Student: The target is the S23 ribosomal protein from Cyanophyceae: MNQQFSIADRTKALAIRIVKACTFLDEKPGVCRTLSKQLLRSATSIGANVREAQSAQSDKDFLSKLEIALKEERETEYWLEILIESELVEKNKFETLLQETREVGKILVASTRKIKDKINKLN

The starting minibinder is: MLTEEEKLKEFASDDQLEKAEKIYKASGGKLSLLDVLRWAEINPNGQILFAIPSDIFSSLSDELFEEIYDFISSPEAFELIKKAKE

Backbone model:
């Protein structure tokens, strides 16, 4: 039986992995806790906006939700990069989070580009 | 009796078959027309979202990813995608 992981399933799974990473970060005092709050907000918002795009009522609504998701994805990359490059975290675990975040971003970029082109041709 | 892949190829246009063959060759013979079409998700209002399995996505070059995405996101592919999911 085919195992199919939609972008909505992937972004939800990523959010859950980030929640667990943030729980670990919250055990540390100082800047890790602060960065954890920023990372948690942006990373969970990716999937929330993808889920809303699944029920979009128009192409413009669909694009709007995906653009928000992409913005949140880029912010999530930034927080993960800061955590890794500051050496505040276990590099191996957080690199896999960063890699998955980037793959989600690549899909979102392609999706937004195509729907923008569709909307522009109709105008 | 035709396989599902063969039925899709009879339904597809010559242009679609050319694009599918390009993807198949670029993937080293690993990505069939049926495989690629099943990665598209269609929203209730007809928007297409992309769903590539993670292990496969990690191995795609940027160029092959763009070829696949361009193929399945084209308006001409919509009916072919629906047929692949039956």
């Amino acid at each position: 039986m085919n195992q199919q992981f939609s972008i909505a399933d992937r972004t939800k799974a990523l959010a859950i992995r980030i929640v667990k990473a943030c729980t670990f970060l919250d055990e540390k005092p100082g800047v890790c806790r602060t960065l954890s709050k920023q990372l948690l907000r942006s990373a969970t918002s990716i999937g929330a906006n993808v889920r809303e795009a699944q029920s979009a009522q128009s192409d413009k609504d669909f694009l709007s939700k995906l653009e928000i998701a992409l913005k949140e994805e880029r912010e999530t990359e930034y927080w993960l990069e800061i955590l890794i490059e500051s050496e505040l975290v276990e590099k191996n675990k957080f690199e896999t989070l960063l890699q998955e975040t980037r793959e989600v971003g690549k899909i979102l970029v392609a999706s937004t580009r195509k729907i923008k082109d569709k909307i522009n041709k109709l105008n | 009796m035709l396989t599902e892949e063969e039925k899709l190829k009879e339904f597809a246009s010559d242009d679609q078959l050319e694009k599918a063959e390009k993807i198949y060759k670029a993937s080293g013979g690993k990505l069939s027309l049926l495989d690629v079409l099943r990665w598209a998700e269609i929203n209730p209002n007809g928007q297409i979202l992309f769903a590539i399995p993670s292990d496969i996505f990690s191995s795609l070059s940027d160029e092959l990813f763009e070829e696949i995405y361009d193929f399945i996101s084209s308006p001409e592919a919509f009916e072919l995608i629906k047929k692949a999911k039956e």

Every structure and effect on binding discussed here comes from computation rather than experiment.

The first candidate makes the binder swaps E41→A in strand 1 and S73→E in helix 5. With no reliable starting pose, neither has known contacts. Is predicted affinity enhanced?

Tutor: No, it is predicted to diminish. This candidate also lacks a reliable pose, so contacts can't explain why.

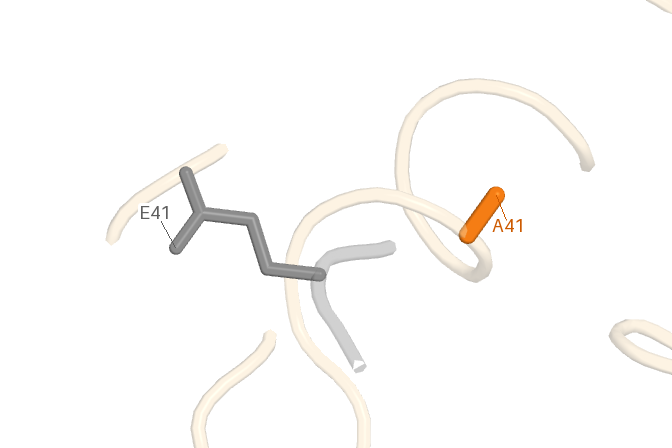
E41→A, with the old binder laid onto the new pose; close-ups show old side chains gray, new ones orange and target residues blue, though none is near enough here. In every panel, a dashed line is a polar contact in that particular model; the text counts only contacts that most of the models share.

Student: Should A51→W, at a loop position with no established contacts, count as a predicted gain in binding?

Tutor: No, a predicted loss. Placement remains uncertain, leaving the cause open, and the start stays the running best.

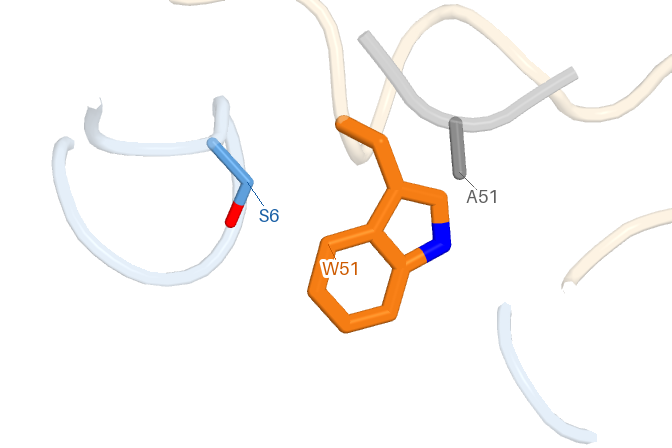
A51→W near target S6, with the old binder laid onto the new pose.

Student: Still without a pose to consult, does pairing N43→T in strand 1 with F57→H in helix 4 raise, lower or preserve computed binding?

Tutor: It raises computed binding, and both swaps carry forward. A credible pose emerges: binder T43 rests against target Q54, while binder H57 hydrogen-bonds to target R10 and touches E103 and I107. A polar ring may suit those charged neighbours, but neither swap can take sole credit.

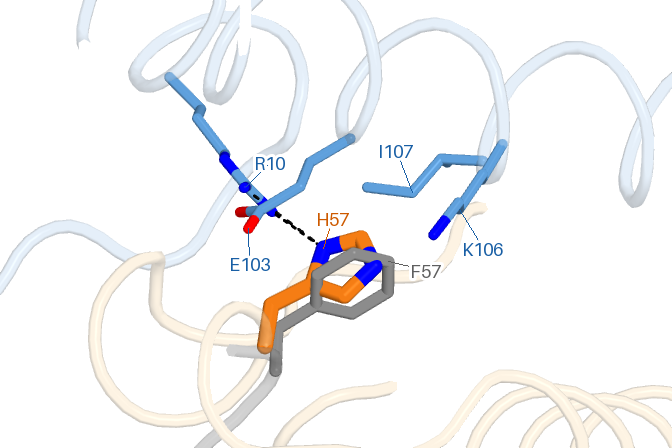
F57→H with target R10, E103, K106 and I107.

Student: Binder F50, in strand 2, grazes target I7 and I107; binder F65, in helix 5, lies against target K106, I107 and A110. Do F50→W and F65→M make the modelled binder less effective?

Tutor: Yes, far less effective in the prediction, with no dependable pose. Extra bulk at 50 or the missing ring at 65 could be responsible.

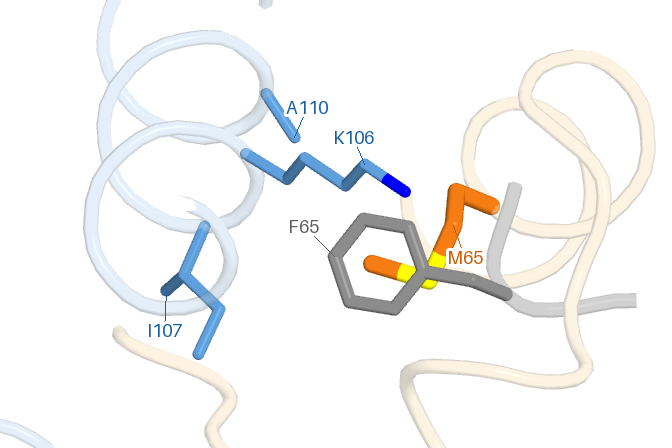
F65→M with target K106, I107 and A110.

Student: Binder H57 hydrogen-bonds to target R10, and binder E66, in helix 5, forms a salt bridge with target R113. How would you classify H57→R with E66→W?

Tutor: As strongly affinity-reducing, by prediction, and the pose becomes uncertain. Arginine may repel target R10, while tryptophan cannot keep the salt bridge.

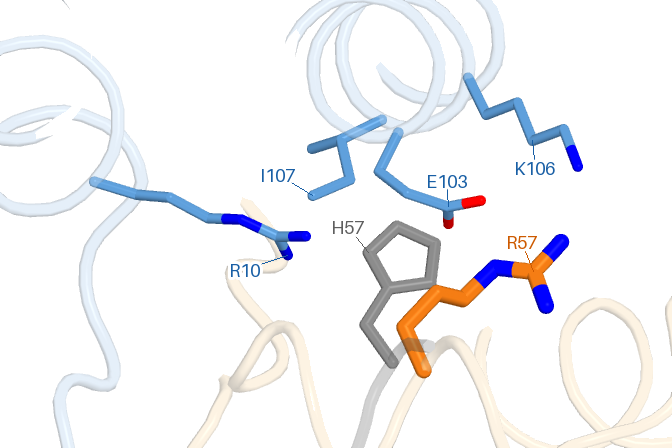
H57→R with target R10, E103, K106 and I107.

Student: Is F65→L alone, replacing the ring against target K106, I107 and A110, predicted to give a better binder?

Tutor: No, it is predicted far worse, without a trustworthy pose. Leucine is also hydrophobic, so the ring's size or flat shape probably matters.

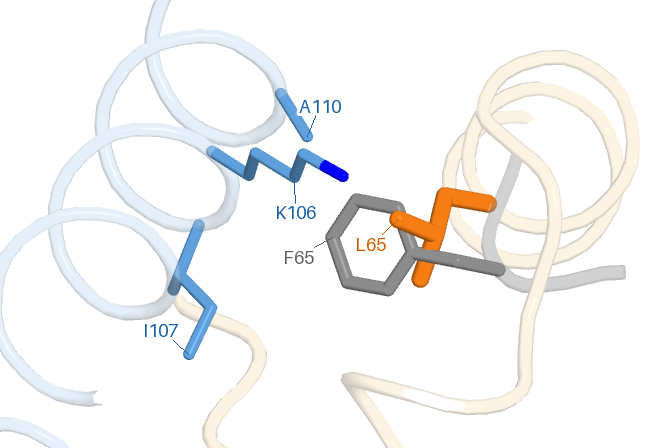
F65→L with target K106, I107 and A110.

Student: In the binder's loops, P44 brushes target Q54, and I52's backbone hydrogen-bonds to target R10. Do P44→S and I52→Q enhance predicted affinity over the running best?

Tutor: No, predicted affinity falls sharply, and placement is unreliable. Glutamine offers the same backbone atoms, so perhaps one or both swaps disturb the loops' shape.

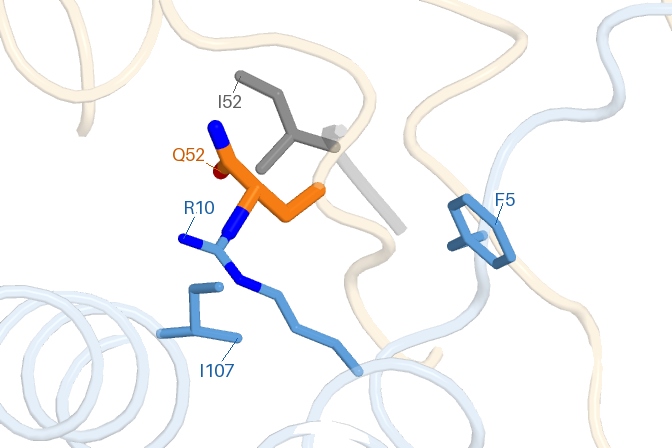
I52→Q with target F5, R10 and I107.

Student: Binder S54, in helix 4, hydrogen-bonds to target R10 and E100. Should S54→D be expected to gain binding?

Tutor: No, it is expected to lose binding, and has no clear pose. Aspartate could pair with target R10, but probably repels E100, whereas serine's hydroxyl can serve both.

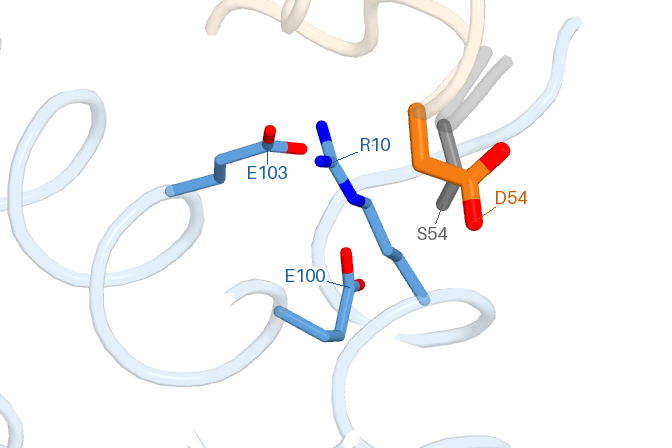
S54→D with target R10, E100 and E103.

Student: Binder W39, in helix 3, skims target F5, which the binder's loop residue P53 leans on. Do W39→M and P53→Y raise, lower or preserve modelled binding?

Tutor: They lower modelled binding greatly, leaving no convincing pose. Losing a large aromatic or a rigid proline might unsettle the binder's fold.

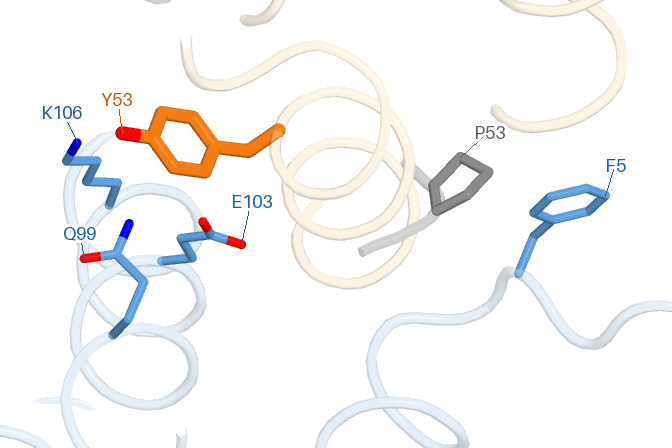
P53→Y laid onto the earlier design's pose, with target F5, Q99, E103 and K106.

Student: Binder A51 touches target F5 and S6, while binder H57 meets target R10, E103 and I107. Do A51→T and H57→Q render the modelled binder less effective?

Tutor: No, it is predicted more effective, and becomes the running best. Binder T51 keeps alanine's contacts, reaches target I7 and hydrogen-bonds to R10. Binder Q57 hydrogen-bonds to target R10 and to both the side chain and backbone of E103, still touching I107. These bonds plausibly outweigh losses elsewhere, including binder S58's bond to target E103, though the swaps' contributions can't be separated.

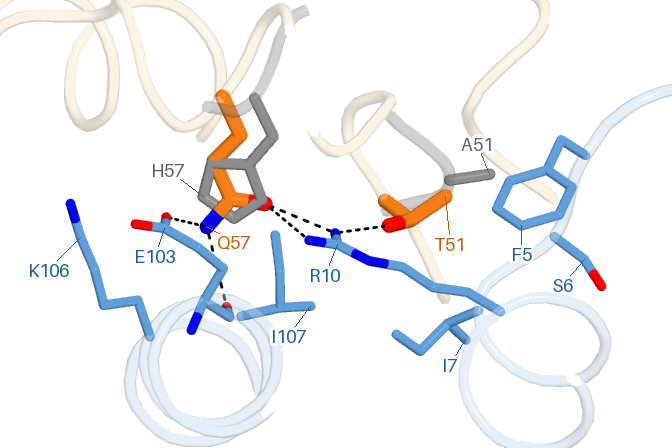
H57→Q and A51→T with target F5, S6, I7, R10, E103, K106 and I107.

Student: Both new residues hydrogen-bond to target R10, then. How do the predictions classify T51→I with Q57→V?

Tutor: As heavily reducing predicted affinity, with no secure pose. Neither replacement side chain can hydrogen-bond, which likely leaves target R10 and E103 short of partners.

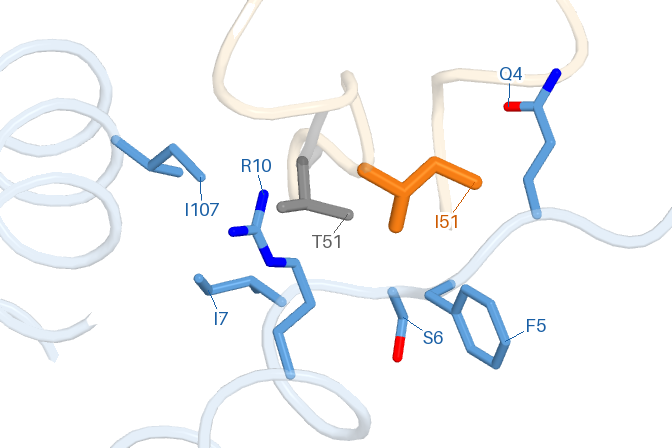
T51→I with target Q4, F5, S6, I7, R10 and I107.

Student: Binder F50 and F65 now both cover target I107 and A110. Is F50→W with F65→D predicted to bind better?

Tutor: No, predicted much worse. The binder shifts: its W50 touches target K114, its D65 forms a salt bridge with that lysine, and its T51 loses target S6, I7 and R10. The new charge pair apparently can't replace the original fit.

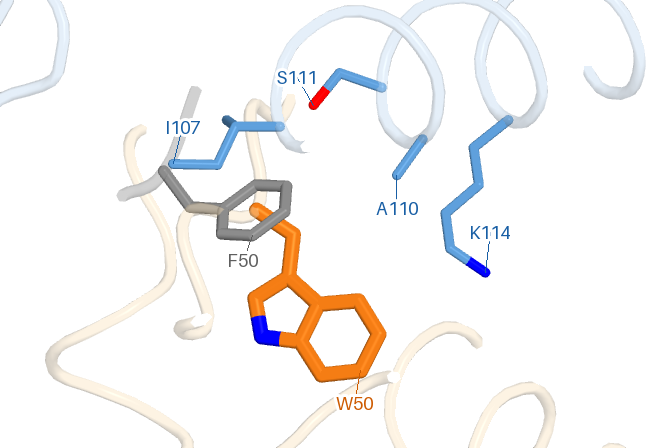
F50→W with target I107, A110, S111 and K114.

Student: Binder T43 sits against target Q54. Does T43→F show enhanced computed affinity?

Tutor: No, computed affinity is diminished. The ring keeps target Q54 and adds F62, but binder F50 loses target I107, and binder S54 loses its bond to target R10. The bulk may nudge the interface out of alignment.

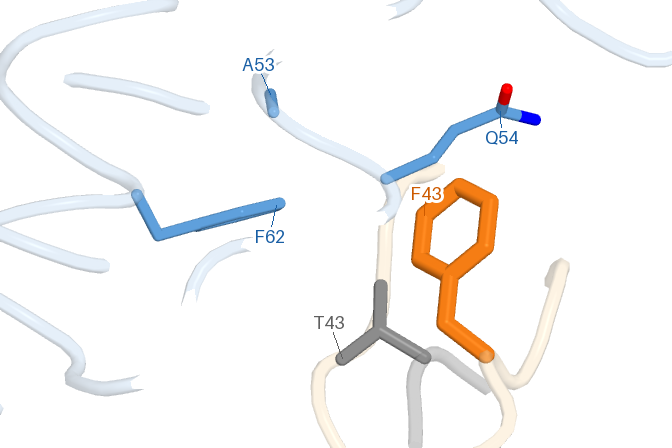
T43→F with target A53, Q54 and F62.

Student: Binder L49, in strand 2, nestles among target I7, Q54, F62 and L66. Is L49→Y a predicted gain in binding?

Tutor: No, a large predicted loss. Tyrosine keeps the other contacts but loses target L66. Its larger, polar-tipped ring probably fits this mostly hydrophobic patch poorly.

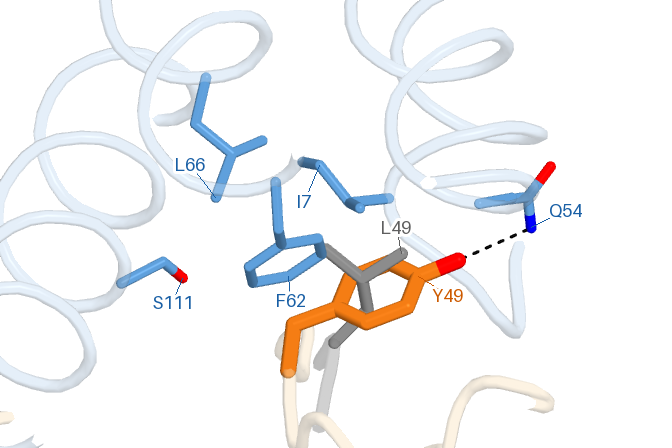
L49→Y with target I7, Q54, F62, L66 and S111.

Student: Does L49→A, in that same patch, raise, lower or preserve predicted binding?

Tutor: It lowers predicted binding steeply. Alanine only grazes target I7, presumably leaving a gap. Taken with tyrosine, this suggests the patch needs something of leucine's size and shape.

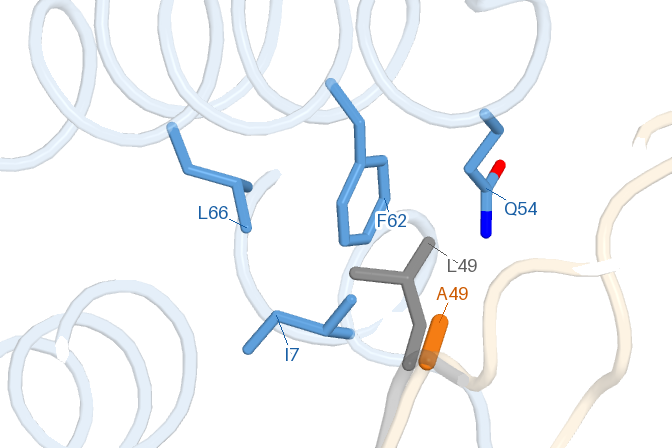
L49→A with target I7, Q54, F62 and L66.

Student: Binder T51 bonds to target R10, and binder Q57 to target R10 and E103. Do T51→A and Q57→L make the modelled binder less effective?

Tutor: Yes, predicted far less effective, and it can't be placed reliably. The earlier design with A51 and H57 does have a clear pose, which points toward leucine's lack of polar groups or its shape.

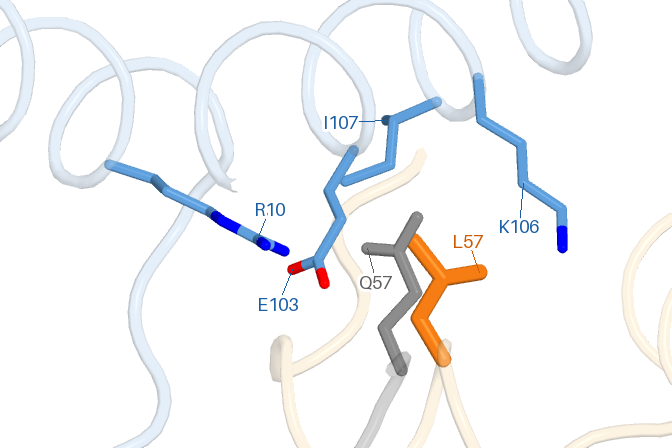
Q57→L with target R10, E103, K106 and I107.

Student: How would you classify T51→A with Q57→I, replacing those same partners of target R10?

Tutor: As sharply affinity-reducing in the prediction, again without a settled pose. Branching the hydrophobic side chain differently seems no substitute for hydrogen bonds.

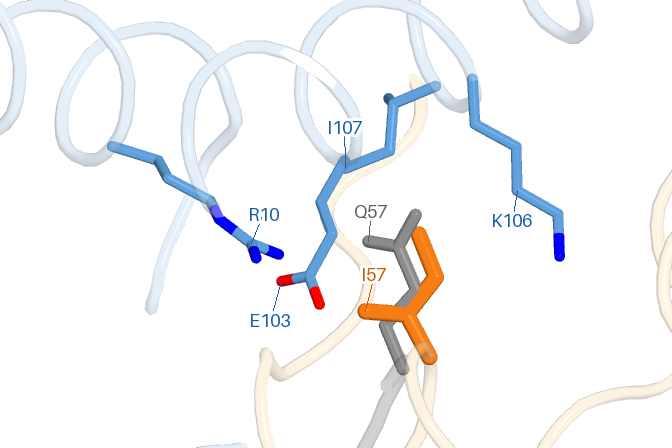
Q57→I with target R10, E103, K106 and I107.

Student: Binder Y69, in helix 5, contacts target A110, S111 and K114 and hydrogen-bonds to A110's backbone. Is Y69→S predicted to give the better binder?

Tutor: Yes, predicted far better, making it the running best. Serine scarcely reaches target A110, and binder F65 loses that contact, but binder S74 gains a hydrogen bond to target K114. Removing the ring may let this region settle more comfortably, though the contacts hardly explain so large a gain.

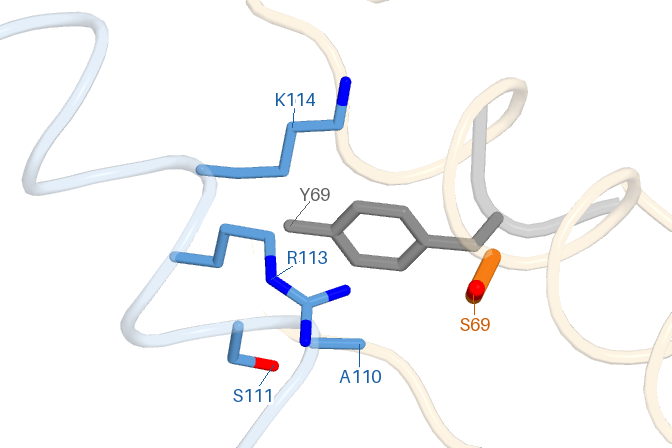
Y69→S with target A110, S111, R113 and K114.

Student: Binder T51 and Q57 still hydrogen-bond to target R10. Does T51→A with Q57→F enhance predicted affinity over this running best?

Tutor: No, predicted affinity is diminished. Binder A51 touches only target I7, and binder F57 lies against target E103, K106 and I107. Binder S54 also trades its bonds to target R10 and E100 for one to E103. Packing apparently can't make up for the thinner network around target R10.

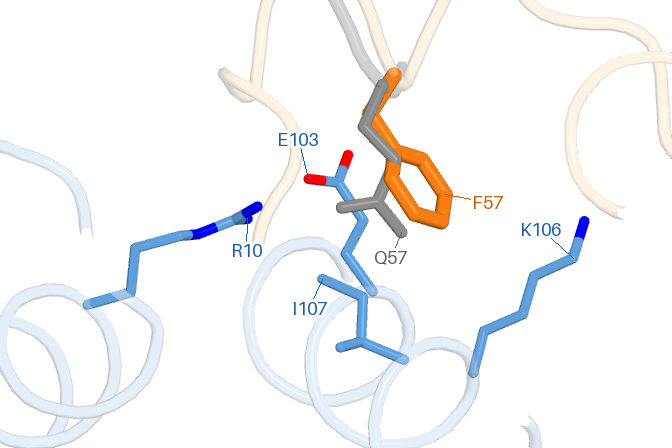
Q57→F with target R10, E103, K106 and I107.

Student: Which design is best overall?

Tutor: The one carrying N43→T, A51→T, F57→Q and Y69→S, which has a confidently modelled interface and is predicted to bind far better than the start: MLTEEEKLKEFASDDQLEKAEKIYKASGGKLSLLDVLRWAEITPNGQILFTIPSDIQSSLSDELFEEISDFISSPEAFELIKKAKE

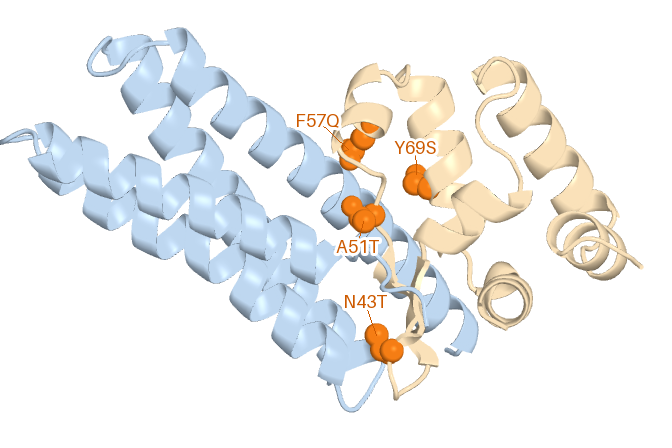
The final complex, with the target pale blue, the binder pale orange and side chains that differ from the start as orange spheres.

Student: What does this target want from a binder?

Tutor: The predictions favor neutral hydrogen-bonding side chains around target R10, E100 and E103, supplied by binder T51, S54 and Q57 with help from I52's backbone. They also favor well-fitted hydrophobic groups: binder L49 against target I7, F62 and L66, and binder F65 against target K106 and I107. Binder F50 lies on target I107 too, though no swap isolates its role.

Small polar residues are preferred over aromatic rings at binder positions 43 and 69. In the final model, binder D62, E66 and D70 form salt bridges with target K106, R113 and K114, respectively, suggesting that acidic side chains suit helix 5.

The predictions argue against aspartate at binder position 54, much larger or smaller residues at 49, losing the ring at 65, and making both 51 and 57 nonpolar.